# A nanobody against the strands of a histidine kinase

A surface built largely of β-strands offers a binder little to enclose. At this site on a two-component sensor histidine kinase from Actinomycetes, nonpolar side chains lay among acidic and basic ones, and a partner had to cover the former while accommodating the charges of the latter.

The target sequence: MRESLRTLNASPPALALGVALRADCSAFSDRTGIPAELVVLDQTPPELPSSRSEALVTAVREALLNVEKHAWASAVVVTVGRFGSSITVAVHDDGVGLGEQHRPGIGLTSTADALARLGGSLTVQSDTDGGTAWRARLPC

The starting nanobody (VHH): QVQLQESGGGLVQAGGSLRLSCAASGNTSRIALMGWYRQAPGKEREFVAGIFGEFPEYADSVKGRFTISRDNAKNTVYLQMNSLKPEDTAVYYCAALTRTEAQWYWGQGTQVTVSS

Predicted structure:
């Protein structure tokens, strides 16, 4: 049983990105009671080197922590897809949105810096009808 | 419940342009994504363009030729299709994904035919 955990901790290929994201959605839901689902937007699964996959997974984990701590959301959707030469992962909640006084935490700032060093970006936007969208993007 | 209505398809010669419209009605406050997919005969449905909040995204095959935009006042998205190629011939479907339950909603489709 421990060998399976060690195998999962290896730097997996991009196909494992969806597995990691789905597991994170399940763990979030189990911990919080808030439904969270992963939706793959492109029929072709994204493939990335493991260091890039880890950066995207980290961004999602930090966004989900922000949802848990601040959003008062009743549901979350995580989307993943390849658009042009980039992979995009987004976290969408139906909570209270950002407001003017809300700022990304230090984890999200560090994640934004890590994505930028890889040629990507992290952006955040309040939706006009409530909720927040967090978007992590990396070139592939 | 979200209802989507497409319009604007038709027959056009290669190099020409068309503009598709998709109006959303019903419970539109839960939409995380609106966009366009297409399906050519005998092929799987593929992503064309979409808007996440304010962020547009495009498939490689249409980038630089197609532009997606949104009319905030009318819950309507548009797809401006320029420099059309015969390979763009397909039924184009408007799609919406909700934030809750990750539910997809689809329009009826509009045919775009690009003749050489």
């Amino acid at each position: 049983m421990r060998e399976s955990l060690r195998t999962l901790n290896a730097s997996p290929p991009a196909l494992a990105l969806g597995v990691a994201l789905r597991a994170d959605c399940s763990a979030f839901s189990d911990r919080t009671g808030i439904p969270a689902e992963l939706v793959v937007l492109d029929q072709t699964p994204p493939e990335l080197p493991s260091s890039r996959s880890e950066a995207l997974v980290t961004a999602v984990r930090e966004a989900l922590l922000n949802v848990e701590k601040h959003a008062w959301a009743s549901a979350v959707v995580v989307t993943v897809g390849r658009f042009g030469s980039s992979i995009t992962v987004a976290v969408h909640d139906d909570g209270v949105g950002l407001g003017e006084q809300h700022r990304p935490g230090i984890g999200l700032t560090s994640t934004a810096d890590a994505l930028a060093r890889l040629g990507g970006s992290l952006t955040v936007q309040s939706d006009t009808d409530g909720g927040t969208a967090w978007r992590a993007r990396l070139p592939c | 419940q979200v209802q989507l209505q497409e319009s604007g398809g038709g027959l056009v010669q290669a190099g020409g342009s068309l503009r598709l419209s998709c109006a959303a009605s019903g419970n539109t406050s839960r939409i995380a994504l609106m966009g366009w997919y297409r399906q050519a005969p005998g092929k799987e449905r593929e992503f064309v363009a979409g808007i996440f909040g304010e962020f547009p995204e495009y498939a490689d095959s249409v980038k630089g030729r197609f532009t997606i935009s949104r009319d905030n006042a009318k819950n309507t998205v548009y797809l401006q299709m320029n420099s059309l190629k015969p390979e763009d011939t397909a039924v184009y479907y408007c799609a919406a994904l909700t934030r809750t339950e990750a539910q997809w909603y689809w329009g009826q489709g509009t045919q775009v035919t690009v003749s050489s």

Residues were numbered sequentially along each chain, without an antibody numbering scheme. No binder was made or assayed, and all structures and binding effects were predictions. Each trial altered the incumbent, the best design up to that point, and was compared with it.

## Trial 1: Arginine in place of Phe52, serine in place of Thr100

Edited to carry arginine at 52 and serine at 100, the binder was predicted to bind far less strongly. In the starting design, CDR2's Phe52 had rested on the target's Leu41, Phe83 and His92, and CDR3's Thr100 on its Ala75. The variant could not be placed with confidence. Forcing a charge onto a largely nonpolar patch may have been costly, but the substitutions were not tested separately. Both were discarded.

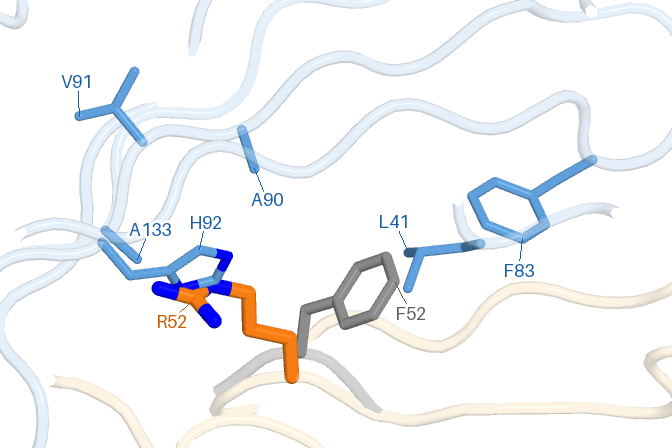
Arginine (orange) replacing Phe52 (gray), overlaid on the earlier pose near target Leu41, Phe83 and His92 (blue). The close-ups each come from a single predicted structure, whose polar contacts are dashed; the description keeps to bonds found in a majority of the models.

## Trial 2: Leucine in place of Phe52, phenylalanine in place of Arg99

With leucine at 52 and phenylalanine at 99, the nanobody ended up a stronger predicted binder, and became the incumbent. The pose shifted, and Leu52 lay against target Thr79, Ala90 and His92. In CDR3, Arg99 had touched target His92 and formed salt bridges with Asp127 and Asp129; Phe99 instead spread over Ala75, Val77, His92, Asp93 and Asp94. The binder's Ala32 also gained a backbone hydrogen bond to target His92. Burying nonpolar surface plausibly repaid the lost ion pairs, though the credit belonged to the substitutions jointly.

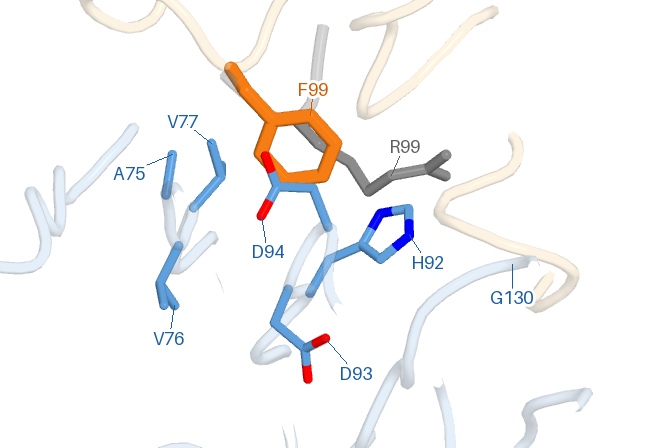
Phenylalanine replacing Arg99, with target Ala75, Val77, His92, Asp93 and Asp94.

## Trial 3: Valine in place of Tyr58

Introduced into the incumbent, valine at 58 left predicted binding about the same. In CDR2, Tyr58 had only grazed target Phe83 and Gly84, and valine still grazed Phe83, so there was apparently little to lose. Tyrosine stayed.

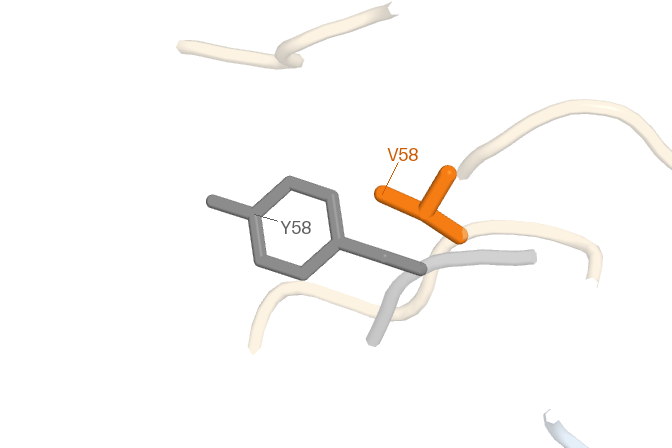
Valine replacing Tyr58, with no target residue near enough to be drawn.

## Trial 4: Tyrosine in place of Ala32

Given tyrosine at 32, the binder was expected to hold the target far less strongly. Ala32, in CDR1, had sat against target Val77 while its backbone bonded to His92. Tyrosine reached target Thr79 and His92 but lost that bond, and the binder's Leu52 moved off Ala90 and His92 toward Leu41. The ring was probably too bulky for so close an approach. Alanine was kept.

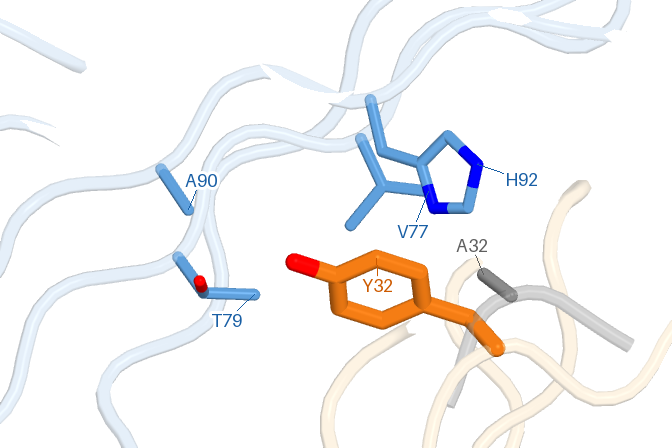
Tyrosine replacing Ala32, with target Val77, Thr79, Ala90 and His92.

## Trial 5: Phenylalanine in place of Leu33

Phenylalanine at 33 gave a design modelled to bind much like the incumbent. Either side chain at this CDR1 position leaned on target Leu41, and the larger one found no new partner. Leucine remained.

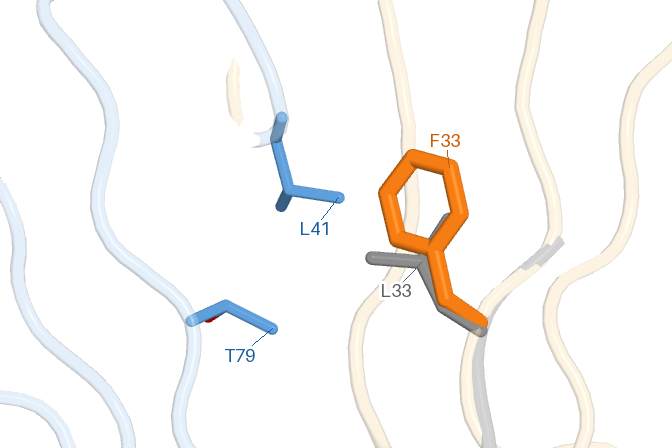
Phenylalanine replacing Leu33, with target Leu41 and Thr79.

## Trial 6: Leucine in place of Pro56, serine in place of Trp104

Swapped in together, leucine at 56 and serine at 104 scarcely altered predicted binding. In CDR2, a backbone hydrogen bond from position 56 to target Arg135 gave way to a glancing contact. In CDR3, Trp104 had covered target Val39 and Leu41, whereas serine made no lasting contact. Either these interactions mattered little or the substitutions offset each other. Neither was adopted.

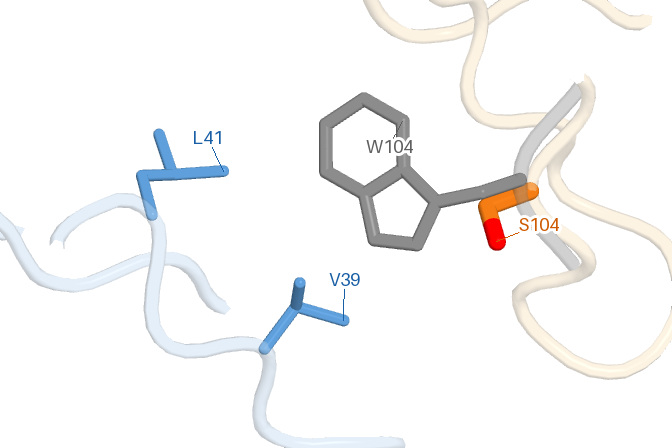
Serine replacing Trp104, with target Val39 and Leu41.

## Trial 7: Isoleucine in place of Ala32, serine in place of Phe99

With isoleucine at 32 and serine at 99, the binder was predicted to bind less strongly. Ile32 touched target Val77 and His92 but lacked alanine's backbone hydrogen bond. Ser99 merely brushed target Ala75 and Val77, vacating most of the surface that the ring had covered. Crowding at one position, lost packing at the other, or both could have been responsible. The incumbent stood.

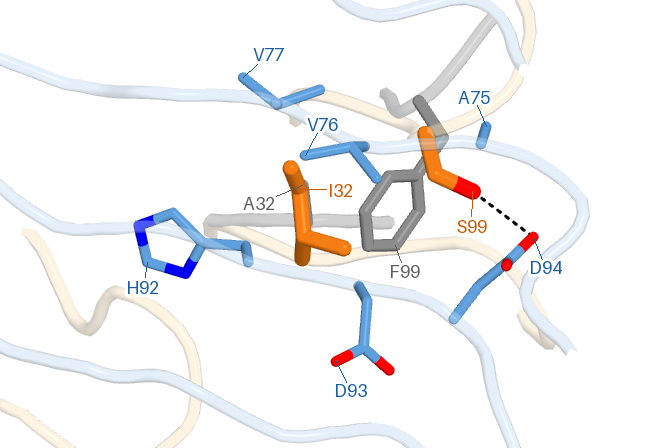
Serine replacing Phe99 and isoleucine replacing Ala32, with target Ala75, Val77, His92 and Asp94.

## Trial 8: Serine in place of Arg30

Serine at 30 yielded about the same computed binding as the incumbent. Arg30, in CDR1, had formed a salt bridge with target Asp94, while serine had no stable partner. Ion pairs exposed to water often contribute little, which may have applied here. Arginine was retained.

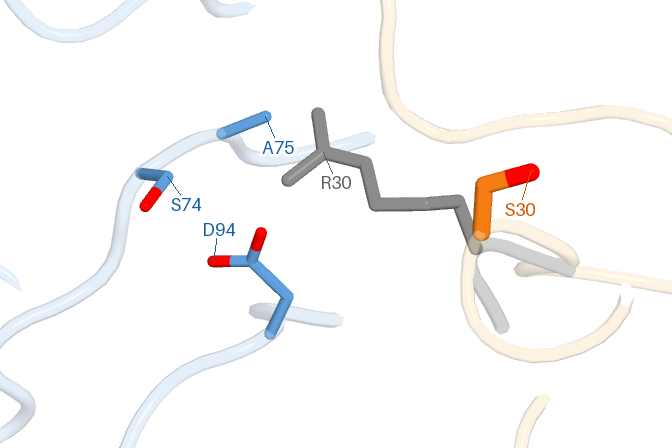
Serine replacing Arg30, with target Ser74, Ala75 and Asp94.

## Trial 9: Phenylalanine in place of Pro56

Placed in the incumbent, phenylalanine at 56 strengthened predicted binding, and it was carried forward. The contacts did not explain why. Proline's backbone hydrogen bond to target Arg135 disappeared, phenylalanine only skimmed that residue, and the binder's Ala32 and Glu57 lost their packing on target Val77 and Thr88, respectively.

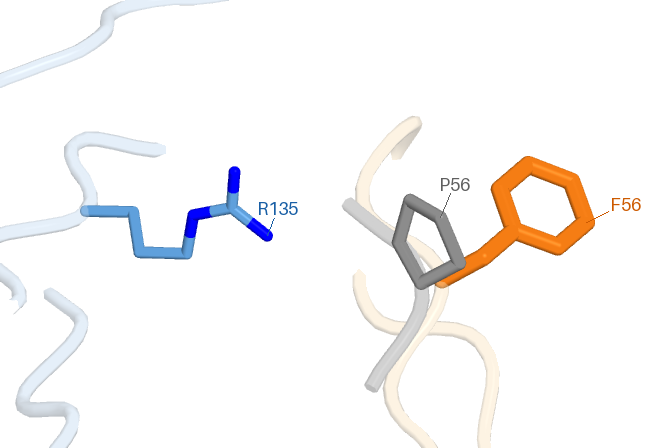
Phenylalanine replacing Pro56, beside target Arg135.

## Trial 10: Glycine in place of Phe55

Edited to glycine at 55, the binder was expected to bind far less strongly. This CDR2 ring had lain across target Thr123, Val124, Gln125, Ala133, Trp134 and Arg135. Glycine offered only a backbone hydrogen bond to Gln125, apparently poor compensation for so broad a contact, and it may also have loosened the loop. Phenylalanine stayed.

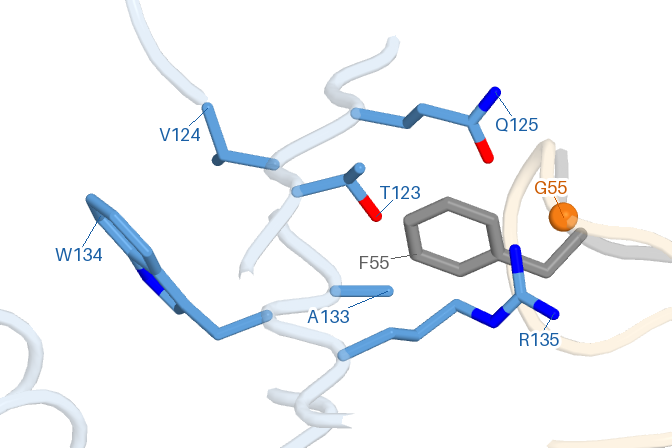
Glycine replacing Phe55, with target Thr123, Gln125, Ala133 and Arg135.

## Trial 11: Leucine in place of Phe99

With leucine at 99, the nanobody ended up a weaker predicted binder. Leucine preserved the packing on target Val77, His92 and Asp93 but not on Ala75 or Asp94, and the binder's Phe55 slipped from target Val124 and Gln125. Nonpolar character alone seemed insufficient without coverage of the whole patch. Leucine was dropped.

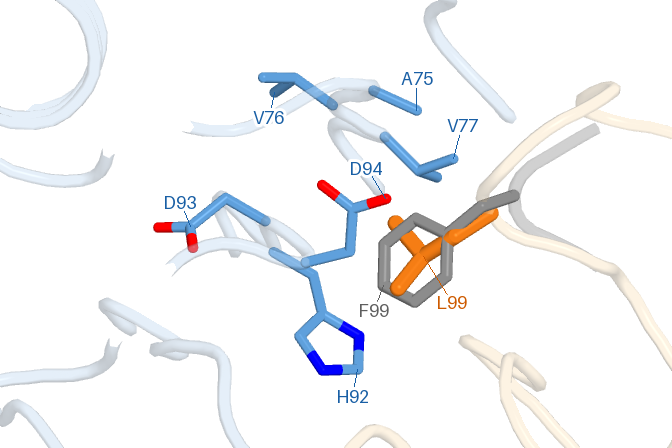
Leucine replacing Phe99, with target Ala75, Val77, His92, Asp93 and Asp94.

## Trial 12: Isoleucine in place of Phe99, arginine in place of Thr100

Swapped into the incumbent, isoleucine at 99 and arginine at 100 boosted predicted binding, and both were carried forward. Ile99 kept all of phenylalanine's partners and added target Val76, perhaps because its branch near the backbone suited the surface better than leucine's shape had. Thr100 had made no persistent contact, whereas Arg100 hydrogen-bonded to target Ser74, rested on Ala75 and formed a salt bridge with Asp94. The binder's Ala32 exchanged its hydrogen bond to target His92 for packing. Neither substitution could be credited alone.

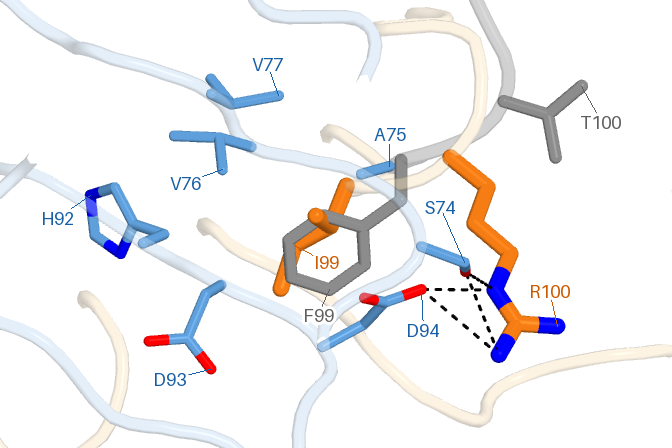
Isoleucine replacing Phe99 and arginine replacing Thr100, with target Ser74, Ala75, Val76, His92 and Asp94.

## Trial 13: Valine in place of Arg30, proline in place of Leu97

Given valine at 30 and proline at 97, the binder was predicted to bind far less strongly. Arg30 had touched target Asp94 and bonded to the backbone of Asp129, while CDR3's Leu97 had rested on target Val39. No reliable pose emerged for the variant. Since Arg30 had been dispensable in an earlier design, suspicion fell on proline, which restricts the backbone, but this remained an inference. Both were rejected.

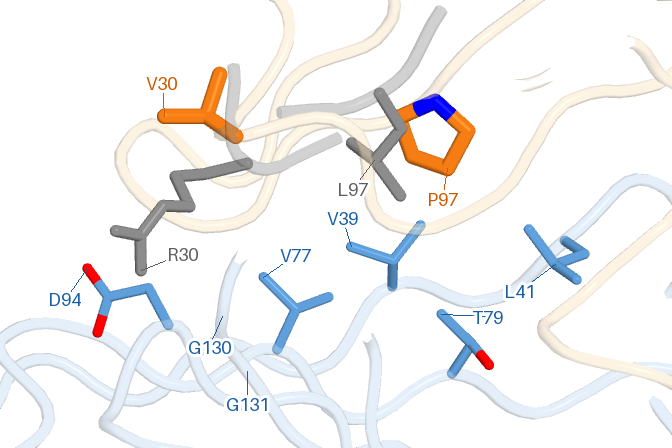
Valine replacing Arg30 and proline replacing Leu97, with target Val39, Leu41 and Asp94.

## Trial 14: Glycine in place of Leu97, threonine in place of Arg100

Glycine at 97 with threonine at 100 made a much weaker predicted binder. Glycine abandoned target Val39, and threonine only brushed target Ala75 and Asp94, without arginine's hydrogen bond or salt bridge. The pose shifted, taking the binder's Leu33 from target Leu41 to His92. Losing both CDR3 footholds probably unseated the nanobody, and the incumbent stood.

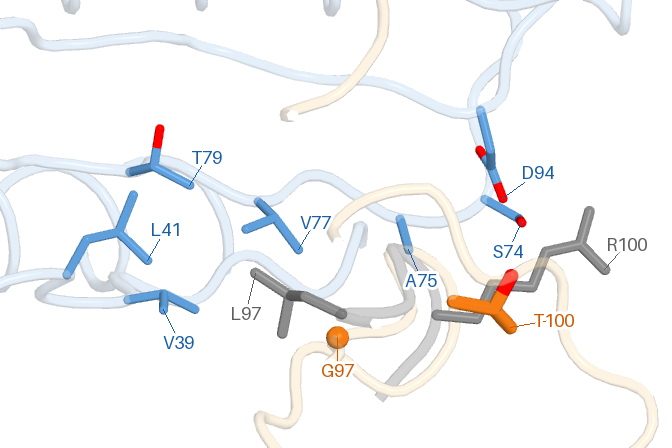
Glycine replacing Leu97 and threonine replacing Arg100, with target Val39, Ser74, Ala75 and Asp94.

## Trial 15: Phenylalanine in place of Leu97

Introduced alone, phenylalanine at 97 greatly impaired predicted binding. The ring kept leucine's contact with target Val39 and added Val77, but the binder's Ile99 lost target His92 and its Arg30 lost Asp94. The extra bulk may have displaced neighboring residues. Together with the proline and glycine variants, this suggested a need for a closely fitting side chain. Leucine was kept.

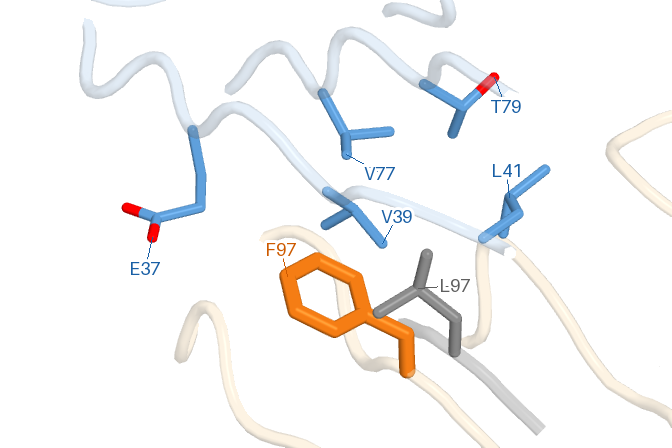
Phenylalanine replacing Leu97, with target Glu37, Val39, Leu41 and Val77.

## Trial 16: Leucine in place of Phe55

Edited to leucine at 55, the binder was expected to bind less strongly. Of the ring's partners, target Thr123, Val124, Gln125, Ala133 and Arg135, leucine retained only Arg135. The penalty was milder than glycine's had been, consistent with a position that rewarded a broad, flat side chain. Phenylalanine remained.

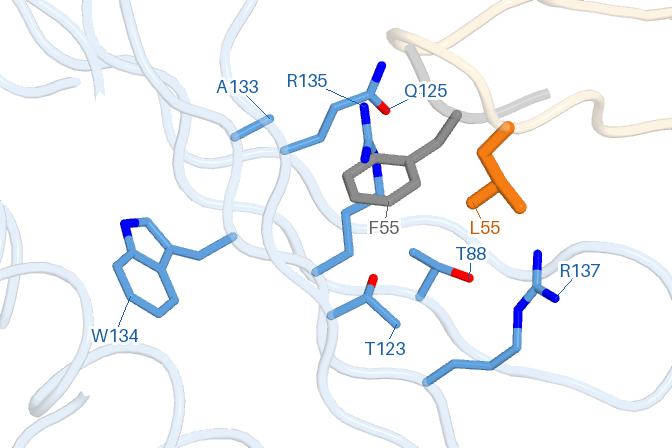
Leucine replacing Phe55, with target Thr123, Gln125, Ala133 and Arg135.

## The resulting design and the target's preferences

The best design came from trial 12 and differed from the start by Leu52, Phe56, Ile99 and Arg100. It was predicted to bind far more strongly than the starting nanobody, with a confidently modelled interface.

Its sequence: QVQLQESGGGLVQAGGSLRLSCAASGNTSRIALMGWYRQAPGKEREFVAGILGEFFEYADSVKGRFTISRDNAKNTVYLQMNSLKPEDTAVYYCAALTIREAQWYWGQGTQVTVSS

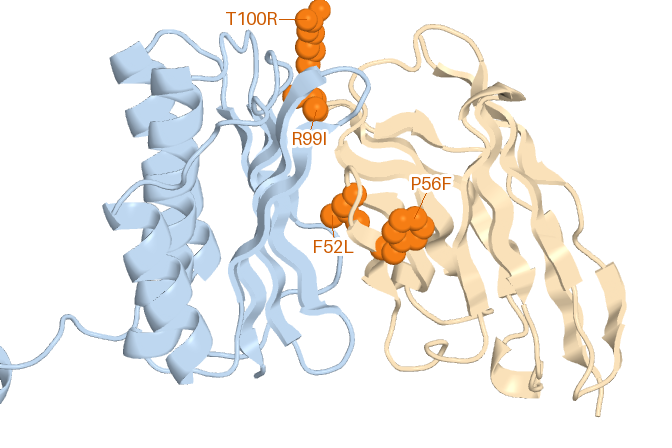
The final complex, with the target in pale blue, the binder in pale orange and the substituted side chains as orange spheres.

The predictions favored nonpolar side chains matched in shape to the strands. The clearest requirements on the binder were an aromatic ring at 55, over the target surface around Gln125 and Ala133; leucine at 97, against target Val39; and a small residue at 32, beside target His92. Position 99 did best when it spanned target Ala75 to Asp94, as phenylalanine did, or isoleucine accompanied by Arg100 pairing with Asp94. Leucine served at 52, though it was never tested alone, and phenylalanine was favored at 56 for unexplained reasons. Positions 30, 33 and 58 tolerated the single substitutions tried.

The predictions argued against aromatic bulk at 32 or 97, a smaller side chain at 55, and leucine at 99. On the weaker evidence of paired substitutions, they also disfavored arginine at 52, serine at 99, and glycine or proline at 97.